# Editing a minibinder against a Listeria SseB family protein

The target is an SseB family protein from Listeria monocytogenes. Its sequence is: MTAEKIENNELLYKIDLLSKEHNECNQNLFYQAFKKSKLLLPVILKEENSINIIKISDERGNDYLPVFTDLENLSLYEDIGDAQVVVFTLTDFIQIINADSNIKGIAINPFSNNFIVQRKIFGF

The site includes an exposed β-strand, a leucine-bearing helix beside it, a neighbouring stretch of strand and loop, and the target's N-terminal tail.

The starting design is an 83-residue minibinder: MRRSERRLVDELTEGGNVIRFYVYREGDATIAEVYINGELRVVVILERGVNIIAIPSDYVFPSFRAMVELIKRAIRIVREAAR

Predicted complex (target, then binder):
């Protein structure tokens, strides 16, 4: 397997399109791109060989998974600490969110696009 | 993008599984590949000081702890190779 950069240019384009024109067509285009995307999720690998999922909160205290489309957007997360980054897909995010009812969704590129995908879109 | 030759840097046997660790460079990235019984199961990419971890298959590891141990070993390998 060759090391391939995580870039997600199609997903970024669909986010921009949906942000400019909010309609069902653009929502479907976003979801189709999102379903097949590989995204970067920061995690902390602990000494007991467990993984701690990093969450961010909005102004109302709602927790979201911070996910990133590329290393450039990840670099905007200044207070990431010793986190490692795992490549996750929609199926992986569903599993994480299903396991923790306090997670309200995901925030794609929270320090740039800040595009929120609410928990209920995943069928919860 | 220039890619170095992949080299075997560690091999071990756990629970009847043969586990091999390879390392190479590609451009500014240092990559470790972990094979279990000849199949690629973990990739760690060190680029710009960030470790990117990928599980390229639906392989079910013997345990969550075993998976994390392999990831940590691959992280050490890329950090040593990147120096």
């Amino acid at each position: 397997m060759t090391a391939e950069k995580i870039e997600n240019n199609e997903l970024l384009y669909k986010i921009d399109l949906l942000s400019k024109e909010h309609n069902e067509c653009n929502q479907n285009l976003f979801y189709q791109a999102f379903k097949k995307s590989k995204l970067l999720l920061p995690v902390i690998l602990k000494e007991e060989n467990s993984i701690n999922i990093i969450k961010i909160s909005d102004e109302r205290g709602n927790d979201y998974l911070p996910v990133f489309t590329d290393l450039e957007n990840l670099s905007l997360y200044e207070d990431i600490g010793d986190a490692q980054v795992v490549v996750f897909t929609l199926t992986d995010f569903i599993q994480i969110i299903n396991a923790d009812s306090n997670i309200k969704g995901i925030a794609i590129n929270p320090f740039s696009n800040n595009f929120i995908v609410q928990r209920k879109i995943f069928g919860f | 993008m220039r890619r170095s030759e992949r080299r075997l840097v560690d091999e071990l046997t756990e629970g009847g599984n043969v586990i091999r660790f390879y390392v190479y460079r590609e451009g500014d990235a240092t990559i470790a590949e972990v094979y279990i019984n000849g199949e690629l199961r973990v990739v760690v990419i060190l680029e710009r000081g960030v470790n990117i971890i990928a599980i390229p298959s639906d392989y079910v590891f013997p345990s969550f702890r075993a998976m994390v141990e392999l990831i940590k070993r691959a992280i050490r390998i890329v950090r040593e190779a990147a120096r």

The binder's fifth strand pairs with the target through backbone hydrogen bonds to target Val85 and Val87, while its helix lies against the target stretch from Leu45 to Ile51. All structures and binding outcomes here are computed rather than measured. Each variant is made from the best design so far, called the baseline, and compared with it.

Variant 1. Ile75Val shortens a residue of the binder's helix that rests against target Gln84. Predicted binding is far weaker, and the starting design remains the baseline. The variant cannot be placed on the target with confidence, so there are no new contacts to interpret. Valine is only one carbon smaller, but it reaches less far and suits a helix less well, and either difference could matter.

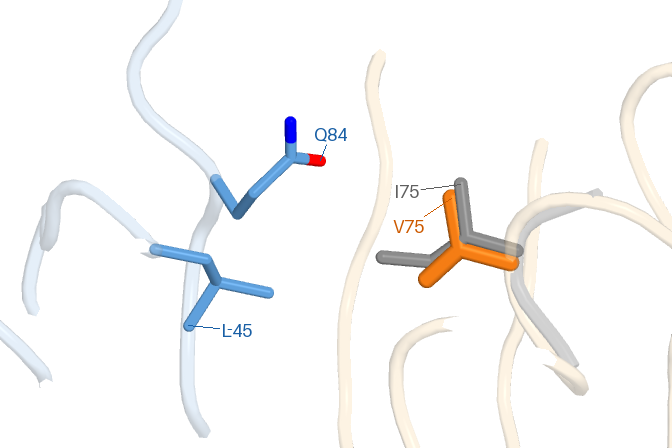
Ile75Val laid onto the baseline's pose near target Leu45 and Gln84, with the old side chain gray, the new one orange and target residues blue. In every panel, a dashed line is a polar contact in that particular model; the text follows the consensus of the predictions, so the two can differ.

Variant 2. Arg65Ala removes a long, positively charged side chain that extends from the binder's helix to target Asn49. The variant ranks better and becomes the baseline. Alanine only grazes Asn49, so added contact does not explain the gain. It may instead steady the helix and avoid the cost of pinning down a flexible arginine.

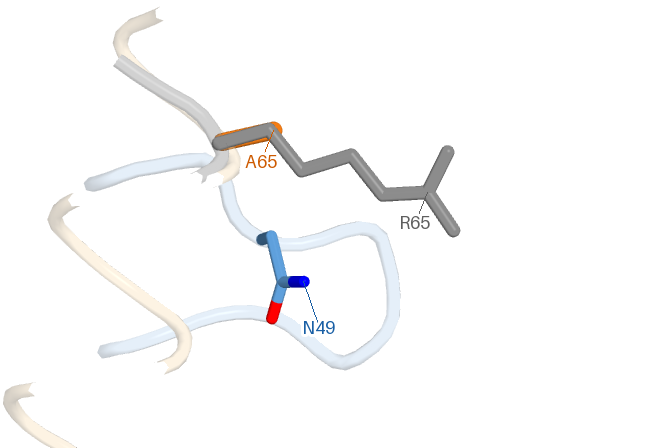
Arg65Ala beside target Asn49.

Variant 3. Ile31Val/Ala54Ser changes two binder strands: Ile31, on the third, brushes target Ala3, and Ala54, on the fifth, sits against target Val87. Predicted binding is stronger, and both edits are carried forward. The new residues make much the same contacts as the old, but binder Arg3 and Tyr24 gain hydrogen bonds to the backbone of target Met1. The target's tail may settle more comfortably against the binder, though neither edit can be credited alone.

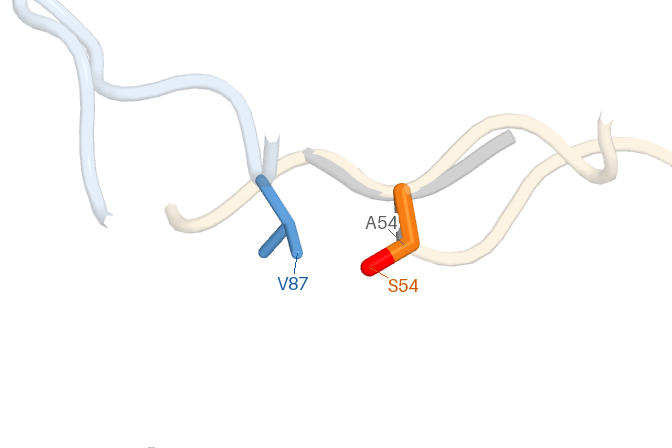
Ala54Ser beside target Val87.

Variant 4. Glu69Ile puts a hydrophobic residue at a binder helix position that hydrogen-bonds to target Asn49. It ranks about the same, so the baseline stays. Isoleucine gives up the hydrogen bond and leans on Asn49 instead, which suggests that the two kinds of contact are worth about as much here.

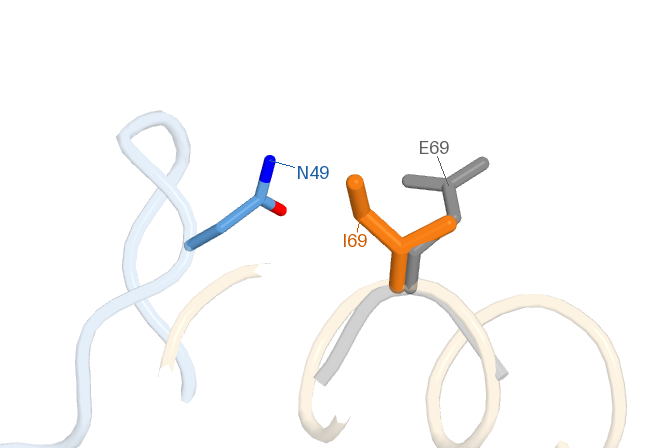
Glu69Ile beside target Asn49.

Variant 5. Ile53Tyr alters the middle of the binder's pairing strand, where isoleucine lies against target Gln84 and Val86 and forms backbone hydrogen bonds with target Val85 and Val87. The edit is predicted to weaken binding greatly and is dropped. No reliable bound arrangement emerges. A plausible reason is that the aromatic ring cannot fit while the two backbones stay close enough to pair.

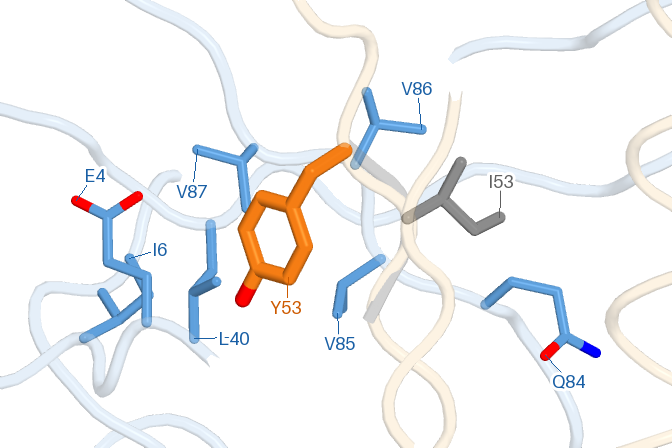
Ile53Tyr laid onto the baseline's pose, with target residues including Gln84, Val85, Val86 and Val87.

Variant 6. Arg3Lys/Leu40Met changes two binder residues that touch target Met1: Arg3, in a loop, which also hydrogen-bonds to its backbone, and Leu40, on the fourth strand. Predicted binding is essentially unchanged, and neither edit is kept. Binder Met40 preserves its contact, while Lys3 loses the bond and only skims target Thr2. Binder Lys72 gains a hydrogen bond to the backbone of target Glu47, so either the lost bond matters little or the changes offset each other.

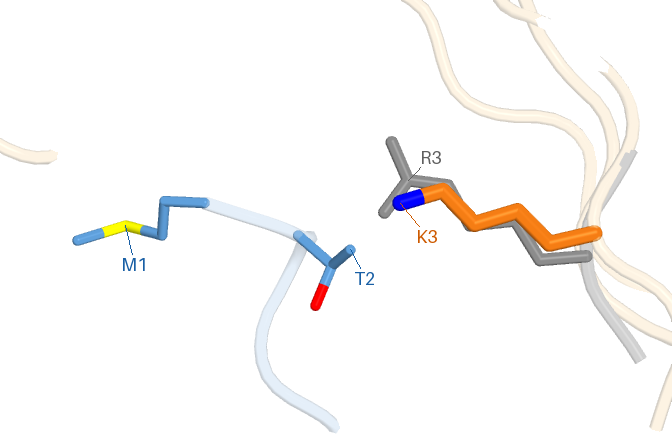
Arg3Lys near target Met1 and Thr2.

Variant 7. Ser54Phe places a large ring on the binder's pairing strand, where serine meets target Val87. This variant ranks far worse, and serine stays. Phenylalanine still contacts Val87, but binder Val50 parts from target Leu74, and binder Arg3 loses its bond to target Met1. Losses so far apart suggest that the ring shifts the whole binder in its seat.

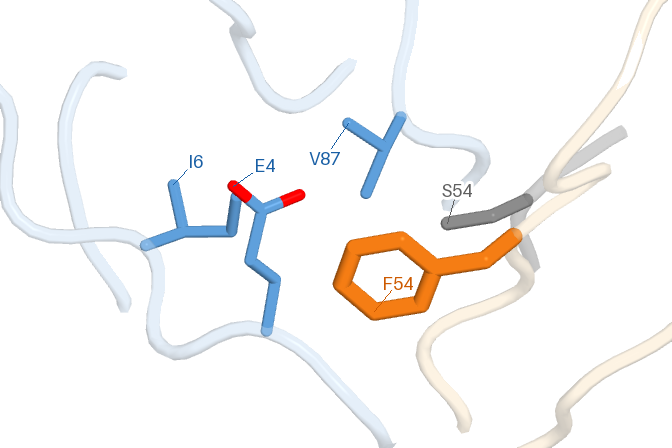
Ser54Phe among target Glu4, Ile6 and Val87.

Variant 8. Ile53Val/Phe64Trp trims the binder strand residue lying on target Gln84 and Val86, and enlarges a helix residue lying on target Ser50 and Ile51. Predicted binding is much weaker, and the pair is discarded. Binder Val53 keeps its backbone bonds but loses Gln84, while Trp64 trades Ser50 for target Phe88. The binder's helix gains contact with target Leu45 as binder Glu47 loses target Leu71 and binder Val50 loses target Leu74 and Val85. The binder may be tilting, and either edit could be responsible.

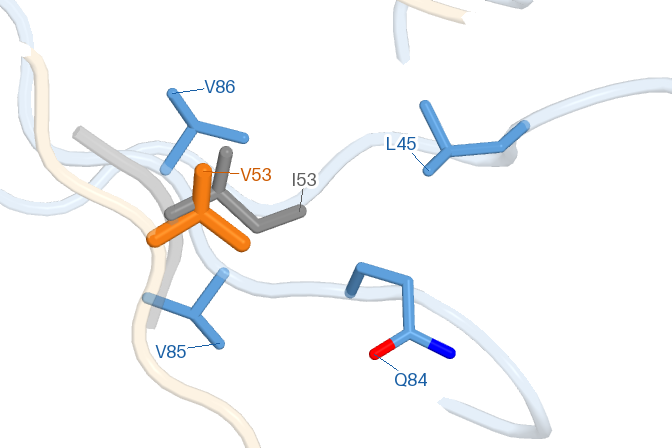
Ile53Val with target Leu45, Gln84, Val85 and Val86.

Variant 9. Glu26Lys reverses a charge on the binder's second strand, where glutamate touches target Thr2 and hydrogen-bonds to the backbone of target Ala3. The ranking hardly moves, and the baseline stands. Lysine also bonds to Ala3, although the Thr2 contact disappears, as do the bonds from binder Arg3 and Tyr24 to target Met1. Those tail contacts therefore seem to contribute little, which casts doubt on them as the explanation for variant 3.

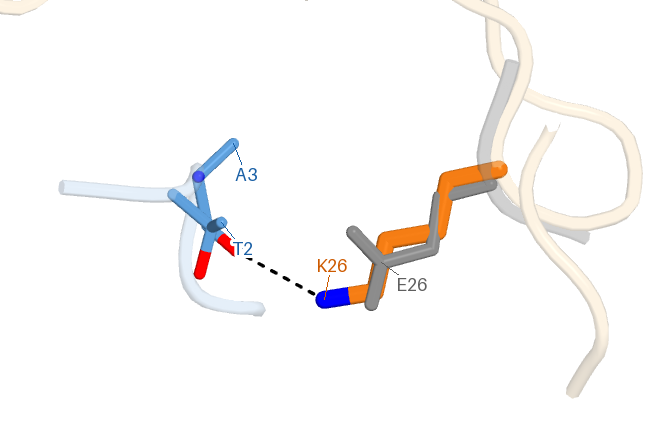
Glu26Lys beside target Thr2 and Ala3.

Variant 10. Glu26Lys/Val50Met combines the same charge reversal with a longer side chain on the pairing strand, where binder Val50 nestles among target Leu71, Leu74 and Val85. Together the edits are predicted to weaken binding sharply, and they are not kept. Lysine behaves as before, but methionine loses Leu71, and binder Ile52 loses Val85. Because Glu26Lys alone is neutral, Val50Met is the likely cause, perhaps because methionine is too long for this hydrophobic patch.

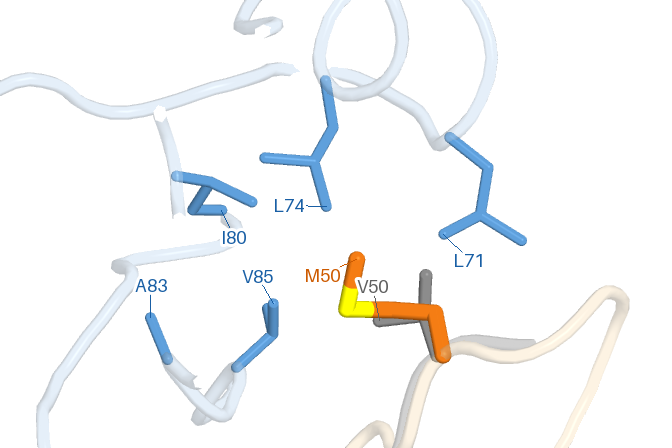
Val50Met among target Leu71, Leu74, Ile80, Ala83 and Val85.

Variant 11. Glu26Ser shortens the binder glutamate that reaches target Thr2 and Ala3. Predicted binding stays about level, and the baseline is retained. Serine makes no lasting contact with the target, and both hydrogen bonds to target Met1 vanish again. Even the bond to Ala3 appears dispensable, as might be expected if the tail is flexible and exposed to water.

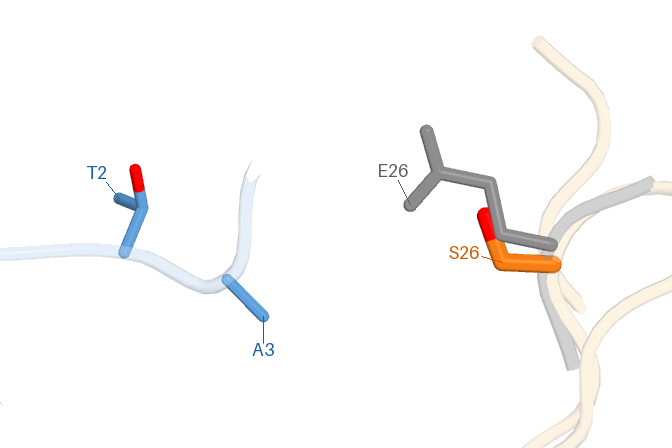
Glu26Ser near target Thr2 and Ala3.

Variant 12. Ile52Leu swaps one isomer for another on the binder's pairing strand, against target Leu71 and Val85. The result ranks far worse and is set aside. Leucine keeps both contacts and adds target Leu40, but binder Glu47 and Val50 lose Leu71, and binder Arg3 loses its bond to target Met1. Isoleucine branches at the β-carbon, next to the backbone, a shape that suits strands. Moving the branch outward probably disturbs how its neighbours fit.

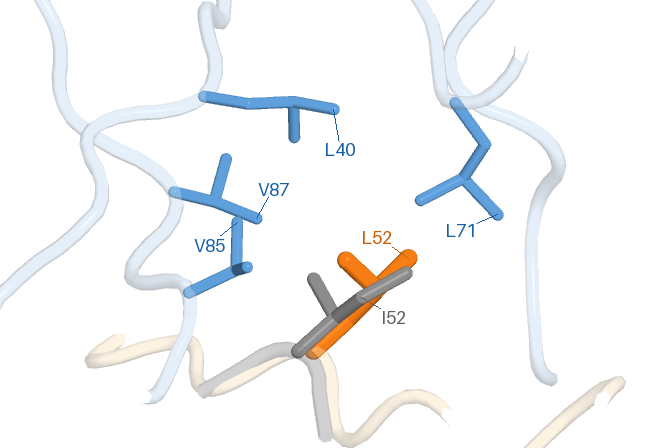
Ile52Leu among target Leu40, Leu71, Val85 and Val87.

Variant 13. Ile53Met puts an unbranched side chain of similar size at the binder strand position facing target Gln84 and Val86. Predicted binding is far weaker, so isoleucine stays. As with tyrosine, the binder finds no dependable placement. Hydrophobicity alone seems insufficient here, and isoleucine's particular shape and preference for strands are probably what count.

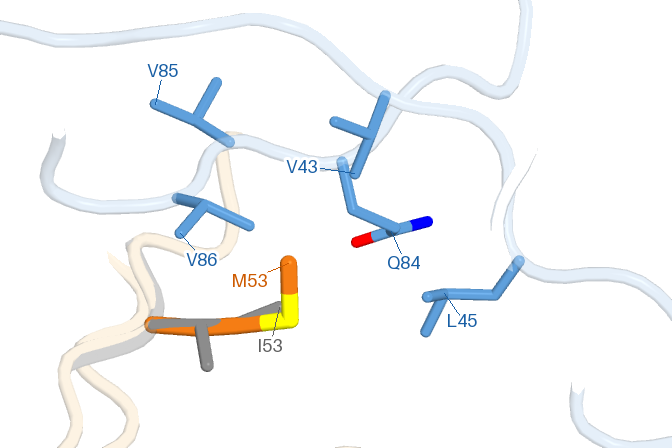
Ile53Met laid onto the baseline's pose near target Val43, Leu45, Gln84, Val85 and Val86.

Variant 14. Glu26Gln/Val50Leu neutralizes the binder residue beside target Thr2 and Ala3, and adds a carbon to the one among target Leu71, Leu74 and Val85. It ranks much worse, and neither edit is adopted. Glutamine keeps the Ala3 bond, and binder Lys72 gains one to the backbone of target Glu47. Leucine, however, retains only Leu74, and binder Ile52 again loses Val85. Given the tolerance at binder position 26, the loss of the compact, β-branched valine is the likelier cause.

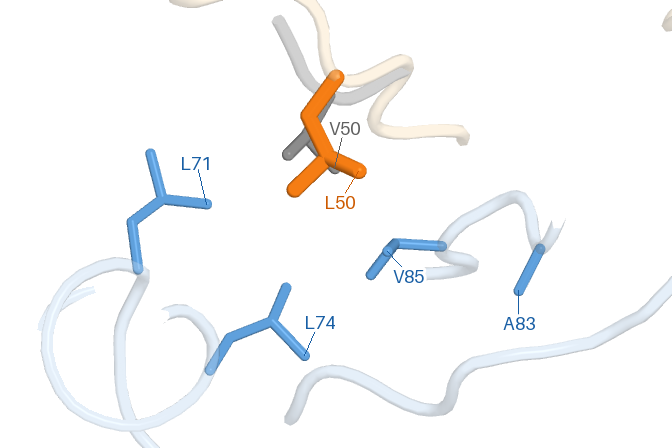
Val50Leu among target Leu71, Leu74, Ala83 and Val85.

Variant 15. Phe64Glu replaces an aromatic ring with an acidic group where the binder's helix meets target Ser50 and Ile51. The edit is predicted to strengthen binding and joins the baseline. Glutamate keeps both contacts and adds a hydrogen bond to the backbone of Ile51. Binder Val68 also gains target Leu45, while binder Val50 loses target Val85. The benefit probably comes from satisfying a backbone amide, which a carboxylate can do far better than a phenyl ring.

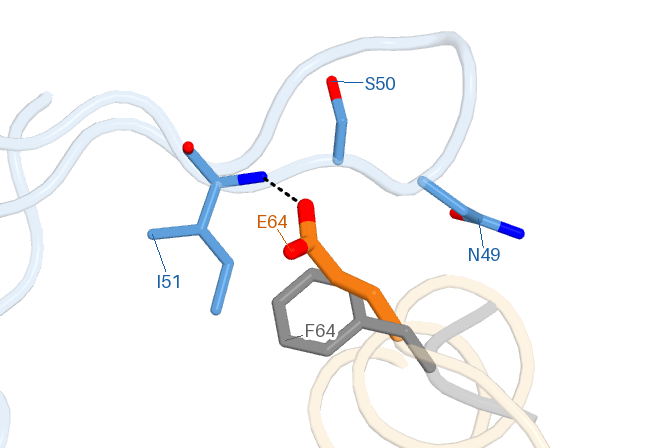
Phe64Glu beside target Asn49, Ser50 and Ile51.

Variant 16. Leu12Ile/Ile71Val makes two conservative changes: binder Leu12, on the first strand, has no regular contact with the target, and Ile71, on the helix, just reaches target Leu45. The variant ranks alongside the baseline and is not taken up. Both new residues are as uninvolved as the old ones, which likely explains the indifference.

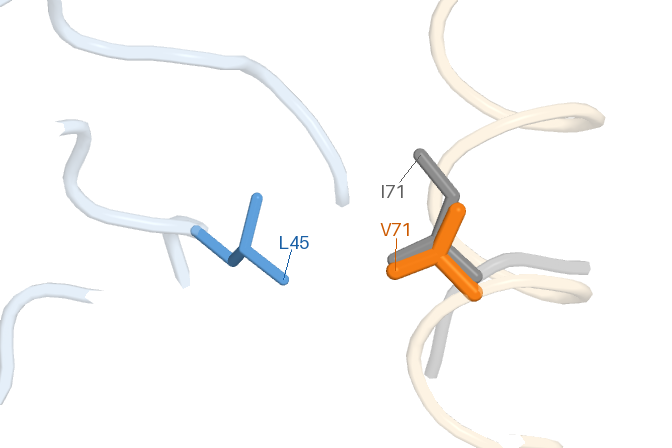
Ile71Val near target Leu45.

Variant 17. Asn51Tyr brings a ring onto the binder's pairing strand, where asparagine hydrogen-bonds to target Gln84 and pairs through its backbone with target Val85. Predicted binding is about the same, and asparagine stays. Tyrosine lies against Gln84, keeps the Val85 pairing and adds a backbone bond with target Ala83. This position apparently has room for bulk, and the new contacts may compensate for the lost bond.

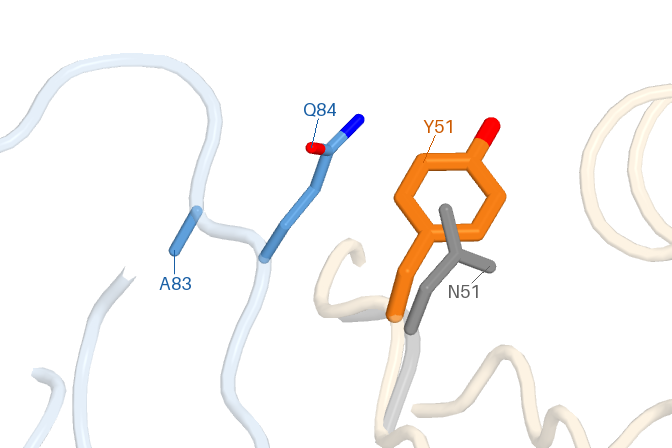
Asn51Tyr beside target Ala83 and Gln84.

Variant 18. Met67Tyr/Lys72Val edits the binder's helix twice. Met67 lightly touches target Ile51, while Lys72 lies along target Leu45 and hydrogen-bonds to target Asn49 and the backbone of target Lys46. The pair ranks far worse and is dropped. Tyrosine finds no steady partner, and valine loses both bonds and scarcely reaches Leu45. Binder Ile53 and Val68 lose target Gln84 and Leu45 respectively, although binder Val50 and Ser54 gain contact with the target strand. Losing lysine's reach and amino group is the likelier cause, but the edits are not tested separately.

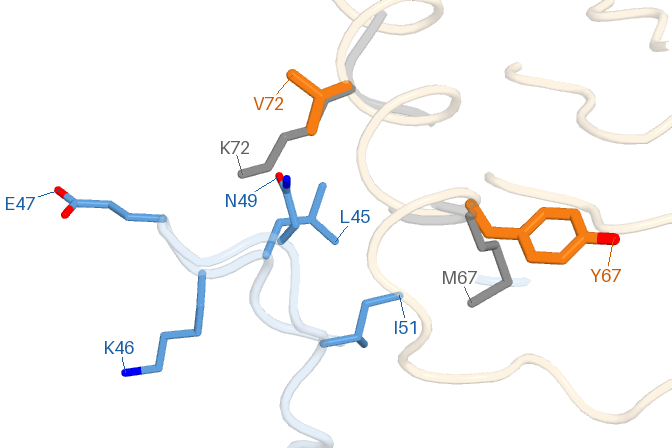
Lys72Val and Met67Tyr with target Leu45, Lys46, Glu47, Asn49 and Ile51.

Variant 19. Leu8Phe/Glu26Asp enlarges a residue on the binder's first strand that has no stable target contact, and shortens the glutamate bonded to the backbone of target Ala3. Predicted binding changes little, so the baseline holds. Phenylalanine stays out of the interface, and aspartate loses the bond and merely brushes target Lys5, again suggesting that this bond adds little.

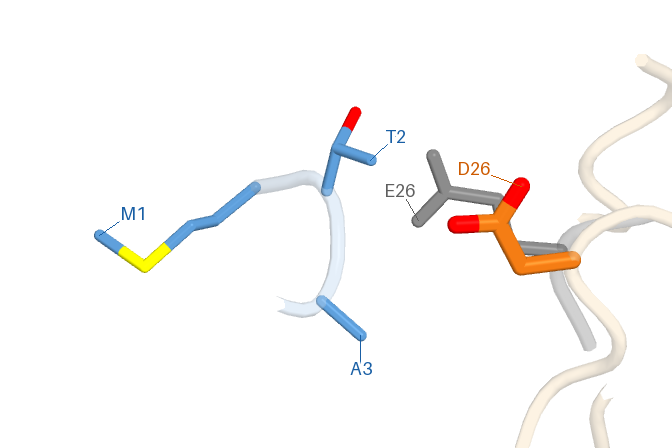
Glu26Asp near target Met1, Thr2 and Ala3.

The best design overall is variant 15, which carries Ile31Val/Ala54Ser/Phe64Glu/Arg65Ala. It ranks far better than the starting design, and its interface is predicted with confidence. Its sequence is: MRRSERRLVDELTEGGNVIRFYVYREGDATVAEVYINGELRVVVILERGVNIISIPSDYVFPSEAAMVELIKRAIRIVREAAR

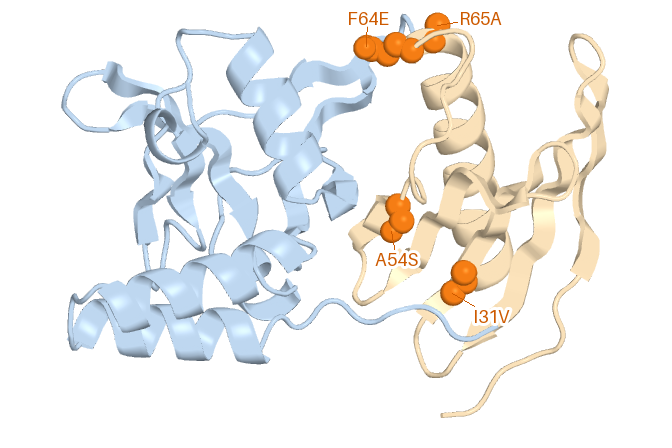
The final complex, with the target pale blue, the binder pale orange and the side chains that differ from the start shown as orange spheres.

Against this target, the predictions favor a binder strand that pairs with target Val85 and Val87 and carries closely fitting, β-branched hydrophobic side chains. Binder Val50 meets target Leu71 and Leu74, Ile52 meets target Leu71 and Val85, and Ile53 meets target Gln84 and Val86. Every variant that alters one of these three ranks far worse, even when the swap looks conservative. On the same strand, position 51 accepts asparagine or tyrosine, whereas position 54 favors a small residue.

On the binder's helix, the predictions favor side chains that combine close packing with hydrogen bonds to the target's backbone: glutamate at 64 for target Ile51 and, less certainly, lysine at 72 for target Lys46. They also prefer alanine to arginine at 65, and isoleucine to valine at 75, beside target Gln84.

Binder positions 3, 26 and 40, which face the target's tail, tolerate the edits tried, as do 8, 12, 69 and 71. The changes to avoid, as far as predicted binding goes, are aromatic bulk at 53 or 54, leucine or methionine in place of the pairing strand's β-branched residues, and shorter side chains at 75 and probably 72.